Scientist: The target is an mRNA interferase from Lactobacillaceae: MAMYAKQGQIGWMNLSPTVGHEQGRRRPVLIVSNNYFNQHNGGMVKVVPITTNEKEFPLHIELPDDLPIEGKVLLEHERSIDIVSRKFEVICEVPDDYMKKIVHLMKLTY

The starting nanobody is: QVQLQESGGGLVQAGGSLRLSCAAAGRTLNDYIIGWFRQAPGKEREFVGTMRFRRGSTYYADSVKGRFIISRDNAKNTVYLQMNSLKPEDTAVYYCAAGPARPTPRIDTLYWGQGTQVTVSS

Structure prediction before any mutation:
Amino acid sequence: MAMYAKQGQIGWMNLSPTVGHEQGRRRPVLIVSNNYFNQHNGGMVKVVPITTNEKEFPLHIELPDDLPIEGKVLLEHERSIDIVSRKFEVICEVPDDYMKKIVHLMKLTY
Amino acid sequence: QVQLQESGGGLVQAGGSLRLSCAAAGRTLNDYIIGWFRQAPGKEREFVGTMRFRRGSTYYADSVKGRFIISRDNAKNTVYLQMNSLKPEDTAVYYCAAGPARPTPRIDTLYWGQGTQVTVSS
């Protein structure tokens, strides 16, 4: 049951080839795909990475201030990822209004 | 470069309390998010809660909200998990993990402790 990530969750995820170590490289990501997609696509979800080391760019959106993690989501770096094989470890959830803003901005690139 | 060691696990009766510690060596936790996770036999690892060490801000799983409290002692480079109103369902090996609070494109590493067993009996 924990195999289905929820839209709006931020967590650590292995985005590189699997190396078999829990202390391997993990990147924080935001789950952007909606929950219907997440539940009906065999463990596939869509994510955007989170980072702090970026210059200003229209598709780099700052996270809310109250979260445990700092940085910006990089909307142009959306990827489809198999969450089952990638060891997703939750950190927190973004507020609903922030998630709606992210979805709105992503739609502008289609 | 960060070594984490959990301690404080044990056997406790339902309704009781227990405090776990996650002590860090190698680096200060000031630039890290500390997460608590747990894994019961035959189950996947489950999120419990996180803390931004420098600021003290926290986030909890719904299943533990109001019962578990994450705190810190900066001088001892240690994070605590205070577990109150314990239930048999809280029985698990508890792990702490540390990841950067300010991630960069180049390096994101998640460090794990070895785990400490918590058993809640009725």

How does it sit?

Colleague: All structures and changes in binding here are computed, not measured. Numbering runs sequentially along each chain, without an antibody scheme. The binder's CDR2 meets the target's D65 to E70 loop and the strand around I91, with R52 and R55 forming salt bridges to target E70. CDR3 makes backbone hydrogen bonds to target R26, R27, T52 and E70. Binder I33 and L110 lean on target W12, while framework residues cover target E89 to I91.

Scientist: Binder R102 pairs with target E70, R106 grazes target R27, and Y111 has no lasting contact. If the design acquires R102M+R106P+Y111N, which way does binding move?

Colleague: Downward, the prediction says. M102 still touches target E70 but cannot form the salt bridge, neither P106 nor N111 engages, and binder P105 loses its bond to target R27. The missing charge may matter, though three swaps share the blame.

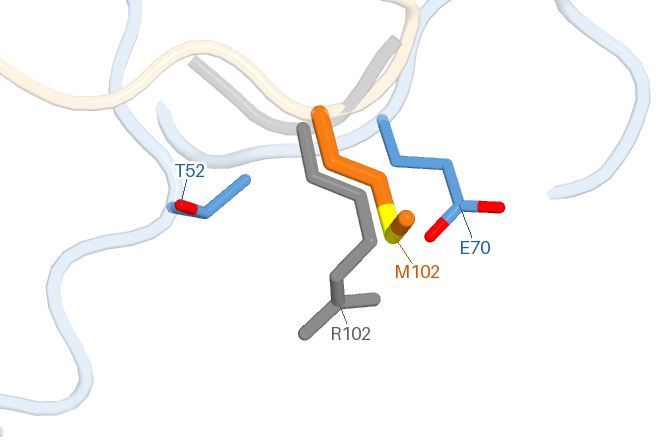
R102M near target T52 and E70, with the old side chain gray, the new one orange and target residues blue. Here and below, any dashes link polar atoms that lie close in one sampled model; a bond that most other predictions lack is treated as absent in the text.

Scientist: Binder I107 only brushes target R27. Does I107G tend to improve or spoil binding?

Colleague: It is predicted to improve it, making this the current lead. G107 hydrogen-bonds through its backbone to target R25, although binder P105 leaves target N53. Glycine probably lets the loop bend in a way that branched isoleucine resists.

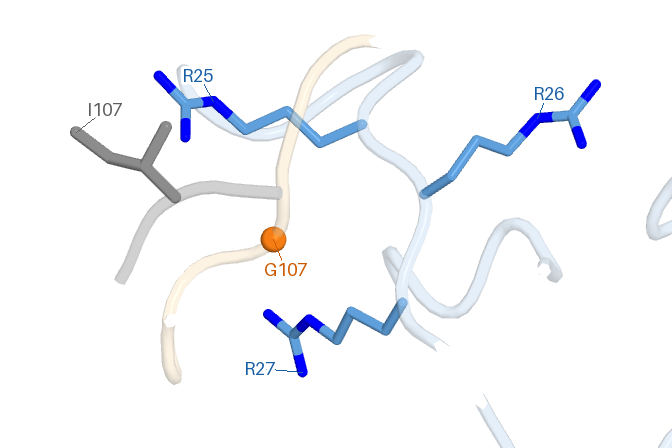
I107G beside target R25, R26 and R27.

Scientist: Binder I33 rests against target P68, I69 and I91. With I33L, does the binder become less sticky?

Colleague: No, about equally sticky in the model, so I33 stays. Leucine reaches the same three residues, suggesting this nonpolar patch accepts either shape.

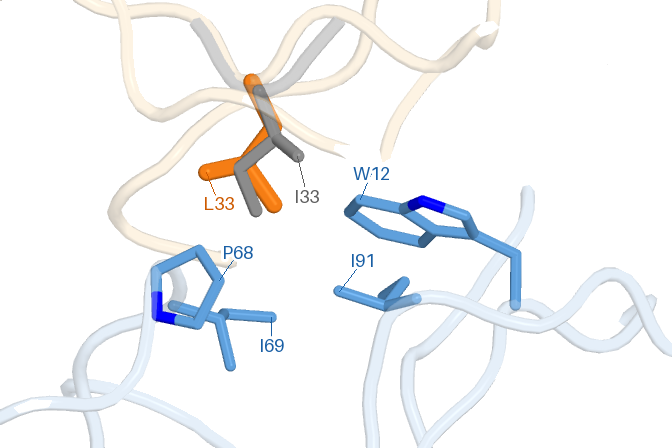
I33L among target W12, P68, I69 and I91.

Scientist: Binder P103 nestles among target P28, I50 and I69 and bonds to target T52 through its backbone. Would P103R lose grip?

Colleague: No, the predicted grip stays about the same, and proline is kept. Arginine gives up those contacts and lies near the like-charged target R27. New hydrogen bonds, from binder S57 to target L67 and binder P100 to target W12, may compensate, but others vanish, so the contacts hardly explain the tie.

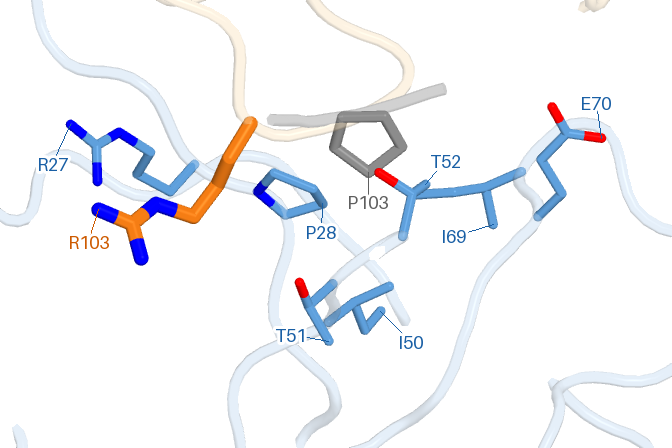
P103R with target R27, P28, I50, T52 and I69.

Scientist: Binder R52 touches target P68 and pairs with E70, S57 skims target P68, and Y59 covers target C92 and bonds to E93. Would R52N+S57Q+Y59F be preferred over the current lead?

Colleague: Yes, it is predicted to bind better and takes over. N52 hydrogen-bonds to target E70 and the P68 backbone. Q57 bonds to the target's D65 backbone and lies along D66 and L67. F59 loses the bond to target E93 but adds contact with P68. A closer fit to this loop plausibly outweighs the lost salt bridge, though no swap can be credited individually.

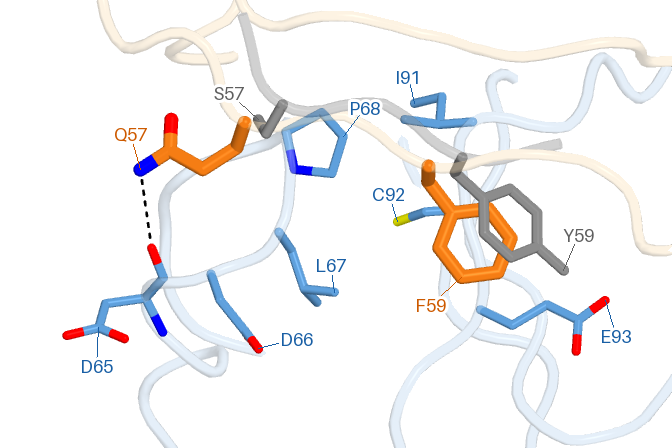
Y59F and S57Q along target D65 to P68 and I91 to E93.

Scientist: Binder T109 makes no consistent contact. If the current lead acquires T109Y, where does binding go?

Colleague: Probably nowhere; the prediction is flat, and the lead stands. Tyrosine reaches target W12 and E89 and bonds to the V90 backbone. But binder F37 leaves target E89 and binder N52 loses its bond to target E70, perhaps cancelling the gain.

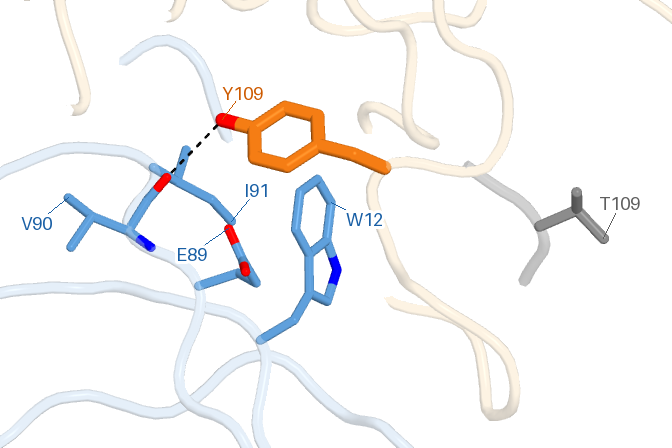
T109Y near target W12, E89 and V90, with the old binder laid onto the new pose.

Scientist: Binder I33 and P103 both touch target I69 within their nonpolar patches, and L110 lies against target W12 and R26. Does I33Y+P103I+L110F help or harm binding?

Colleague: It harms the predicted binding badly, so it is dropped. Y33 bonds to target W12, I103 keeps target P28 and I50, and F110 trades target R26 for E89. Meanwhile, binder N52 and G107 lose their bonds to target E70 and R25. Three larger side chains around target W12 and P28 may crowd the loops out of position.

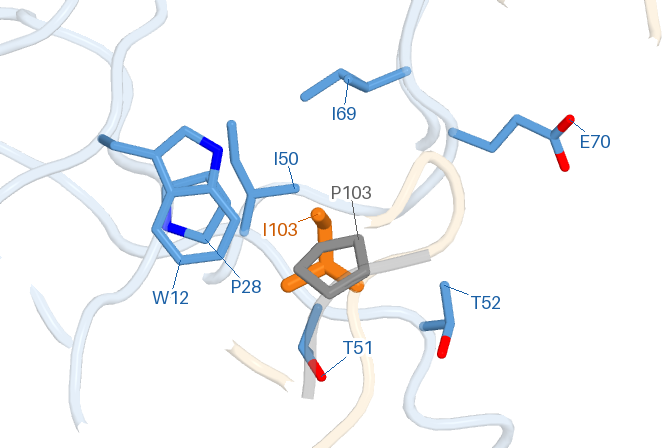
P103I among target W12, P28, I50, T51 and T52.

Scientist: Binder N52 bonds to target P68 and E70, P103 sits by target P28, I50 and I69, and P105's backbone bonds to target R27. Is N52W+P103L+P105D less sticky?

Colleague: Yes, less sticky by prediction, and it is set aside. W52 covers target P68 to E70 without asparagine's hydrogen bonds. L103 loses target I50 and I69, and D105 keeps the backbone bond without gaining a salt bridge. Bulk seems a poor replacement for well-placed polar contacts, though the swaps aren't separated.

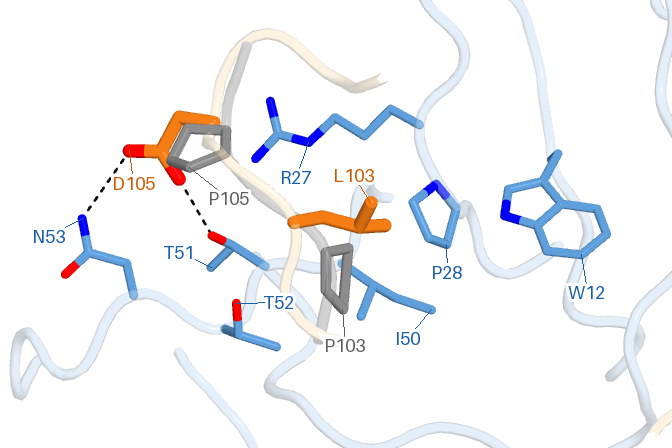
P103L and P105D near target R27, P28, I50 and T52.

Scientist: Binder R55 bonds to the target's D65 backbone and pairs with E70, P103 occupies its patch at target P28, and L110 meets target W12 and R26. Would R55D+P103H+L110A loosen the grip?

Colleague: Yes, the modelled grip loosens sharply, so the lead is unchanged. D55 disengages, H103 shifts toward target R27, and A110 scarcely reaches target R26. Binder N52 and A101 also lose their bonds to target E70. Placing a negative charge beside an acidic loop is a likely contributor, as is shrinking the leucine.

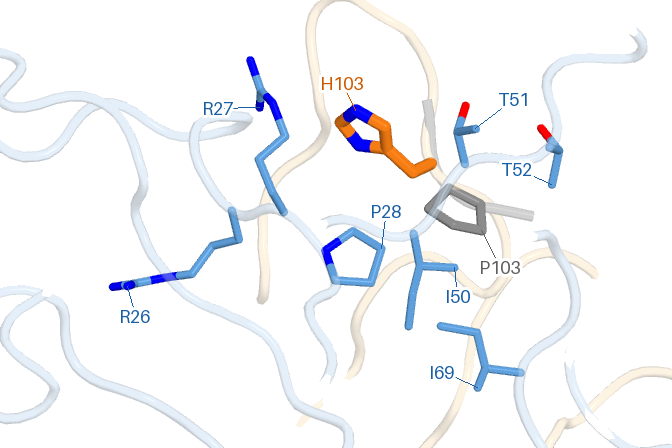
P103H with target R27, P28, T51 and T52.

Scientist: Binder Q57 bonds to the target's D65 backbone and lines D66 and L67. Would Q57A be preferred for engaging the target?

Colleague: No, neither is predicted to bind better, so glutamine remains. Alanine only grazes the loop, while binder R55 gains a bond to the target's L67 backbone. Glutamine's own bond appears dispensable.

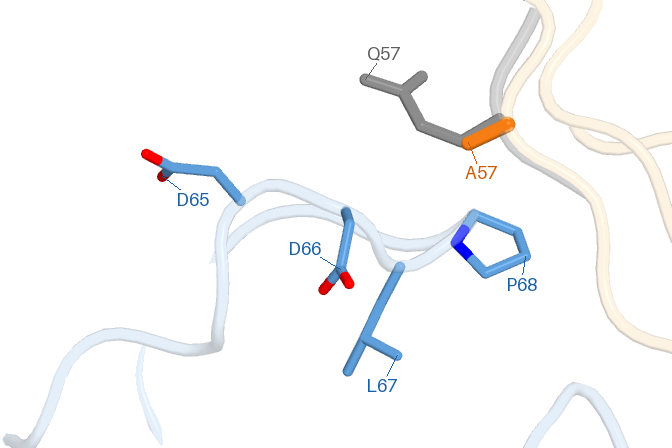
Q57A beside target D65 to P68.

Scientist: Binder P105 holds target R27 through its backbone. Given P105H, which direction does binding take?

Colleague: It is expected to stay level, and the swap isn't adopted. H105 keeps that bond and adds one to target T51. Both use the binder's backbone, so the side chain may contribute little.

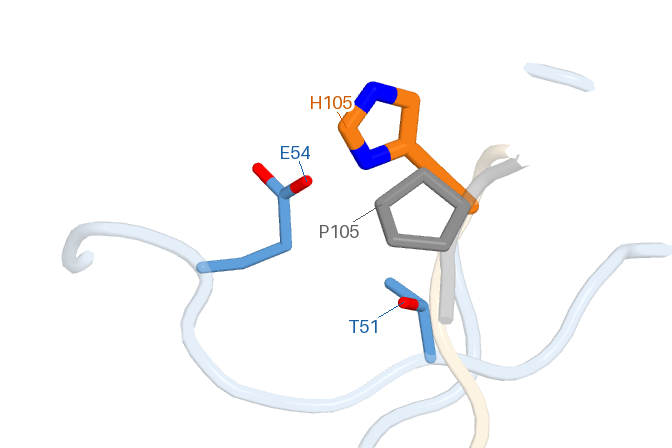
P105H near target T51 and E54.

Scientist: Binder Q57 lies along target D65 to L67, P105 bonds to target R27, and T109 is unengaged. Does Q57A+P105S+T109Y improve or spoil binding?

Colleague: It improves the predicted binding and becomes the current lead. A57 sits against target D66 and L67, S105 retains the R27 bond, and Y109 again reaches target W12, E89 and V90. Q57A and T109Y were each neutral alone, and P105S has no separate test. Serine might relax the loop enough to accommodate tyrosine, but that is an inference.

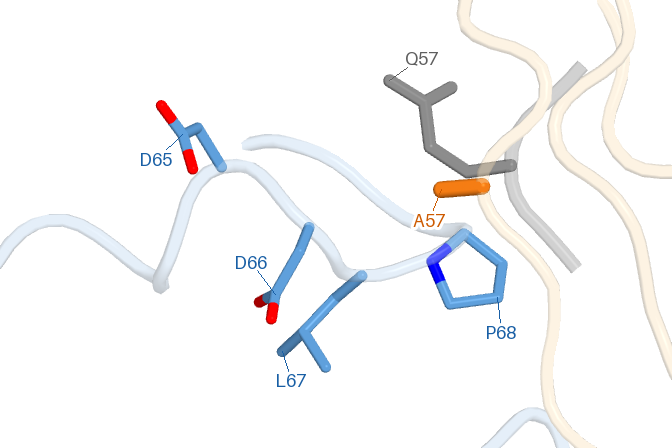
Q57A against target D65 to P68.

Scientist: Binder F59 spans target P68, C92 and E93, A101 shares a backbone bond with target E70, and R106 now bonds to target G24. Is F59Y+A101Y+R106G less sticky?

Colleague: Yes, far less in the model, and it is discarded. Y59 retains only target C92, Y101 touches target E70 without the backbone bond, and G106 all but leaves target G24. Binder I33 also loses target W12 and I91. Since the starting design accommodated Y59, I suspect the CDR3 swaps, without proof.

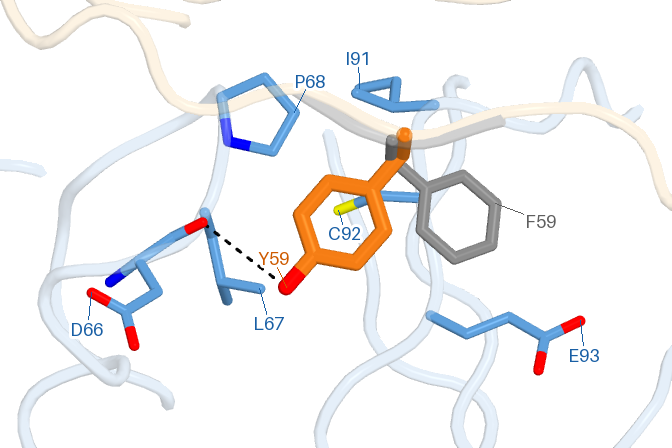
F59Y near target P68, C92 and E93.

Scientist: Besides F59 on that same patch, binder S105 bonds to target R27, and D108 touches target W12 and forms a salt bridge with R26. Would F59P+S105I+D108S lose grip?

Colleague: Yes, a great deal, by prediction, so the lead holds. P59 loses target E93, I105 bonds to target R26 instead, and S108 turns to target E89. The salt bridges from binder D108 to target R26 and binder R45 to target E89 both disappear. Those losses and the missing aromatic ring could each contribute.

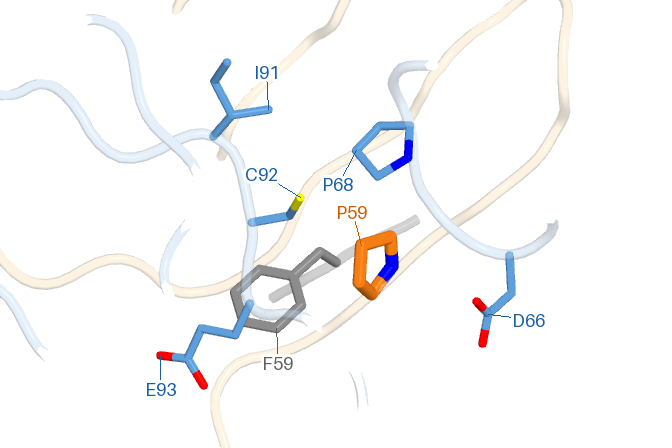
F59P beside target P68, C92 and E93.

Scientist: Binder N52, R55 and R102 all touch target E70, with R102 forming a salt bridge and R55 also bonding to the target's D65 backbone. Would N52Y+R55N+R102N be preferred?

Colleague: No, the current lead is predicted to bind far better and stays. Y52 still bonds to target E70 but not to the P68 backbone. N55 hardly reaches the loop, and N102 contacts only target T52. Removing two positive charges from an acidic surface probably costs heavily.

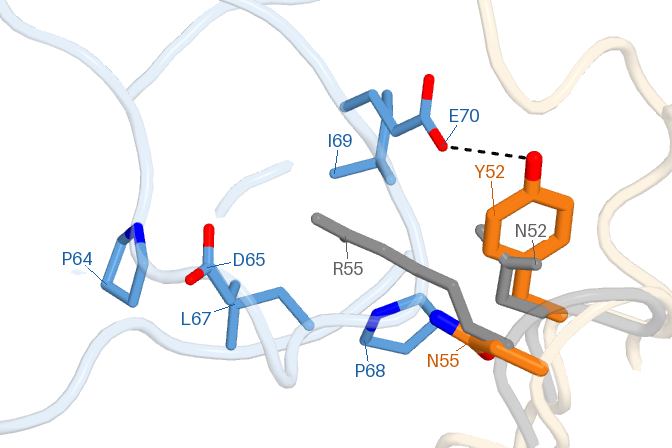
N52Y and R55N along target D65 to E70.

Scientist: Binder A57 meets target D66 and L67, T58 brushes target P68, and S105 bonds to target R27. With A57P+T58H+S105G, where does binding head?

Colleague: Nowhere much, the model says, so none is kept. P57 preserves alanine's contacts, H58 stays peripheral, and G105 gives up the bond to target R27. These positions look forgiving.

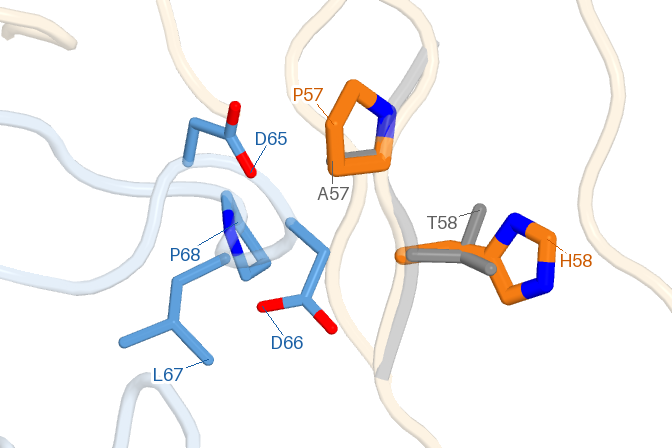
A57P and T58H beside target D65 to P68.

Scientist: Binder G99 just skims target W12. Does G99Y tend to help or hurt?

Colleague: Neither, in the prediction, and glycine stays. Tyrosine contacts target W12, R26, P28 and I69 and bonds to the R26 backbone. However, binder P100 leaves target W12 and binder I33 leaves target I91, so the ring may be displacing contacts as well as adding them.

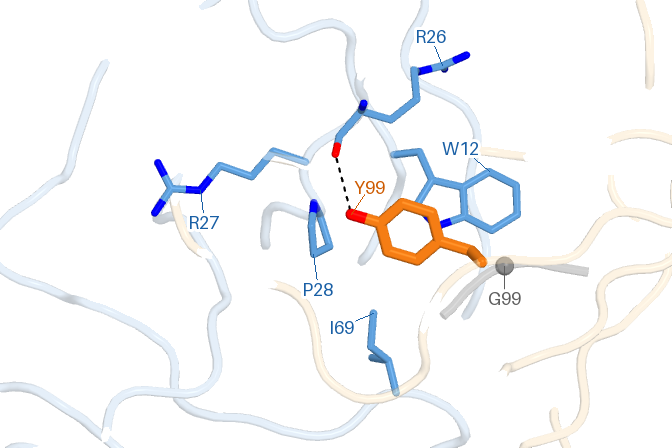
G99Y among target W12, R26, P28 and I69.

Scientist: Binder A57 lines target D66 and L67, P103 now touches target W12, P28 and I69, and S105 bonds to target R27. Does A57S+P103G+S105P make it less sticky?

Colleague: Yes, the computed binding weakens. S57 bonds to the target's L67 backbone, but G103, despite its backbone bonds, leaves the nonpolar patch unfilled, and P105 loses its bond to target R27. Serine 57 and proline 105 both appeared in earlier leads, which casts suspicion on the glycine without isolating it.

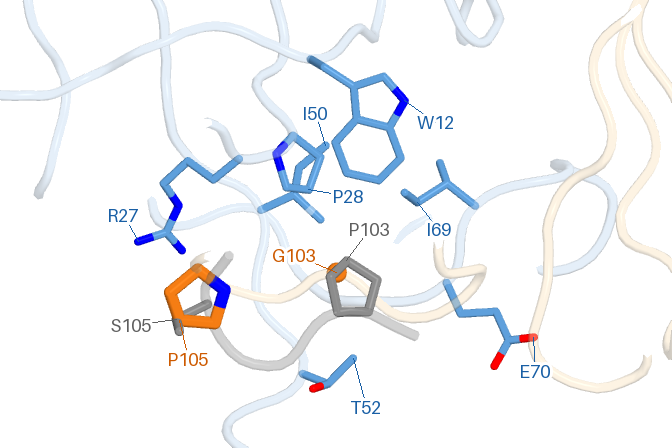
P103G and S105P near target W12, R27, P28 and I69.

Scientist: Which design comes out best overall?

Colleague: The one carrying R52N+S57A+Y59F+P105S+I107G+T109Y, predicted to bind far better than the start, with a confidently modelled interface: QVQLQESGGGLVQAGGSLRLSCAAAGRTLNDYIIGWFRQAPGKEREFVGTMNFRRGATFYADSVKGRFIISRDNAKNTVYLQMNSLKPEDTAVYYCAAGPARPTSRGDYLYWGQGTQVTVSS

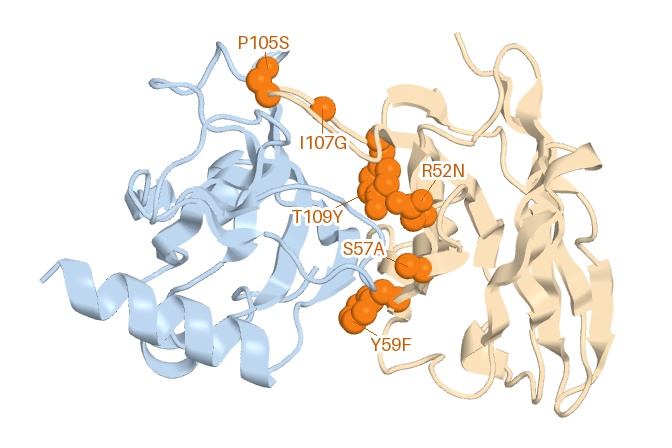
The final complex, with the target pale blue, the binder pale orange and side chains that differ from the start as orange spheres.

Scientist: What does this target want from a binder?

Colleague: At the target's acidic D65 to E70 loop, the predictions favor a compact hydrogen-bonding asparagine at binder 52 and arginines at 54, 55 and 102. Across target W12, P68 and I91 to E93, they favor nonpolar cover: isoleucine or leucine at binder 33 and phenylalanine at 59, with tyrosine at 109 helping only in combination, if at all.

In CDR3, they favor backbone bonds to target R26, T52 and E70, with alanine at binder 101, glycine at 107 and aspartate at 108 facing target R26. Proline suits 103, although arginine tied with it. Binder 57 and 105 accept several side chains.

The patterns to avoid, inferred from combined swaps, are stripping positive charge near target E70, enlarging several packed residues at once, and disrupting CDR3's backbone bonds. Extra contacts alone often leave predicted binding unchanged.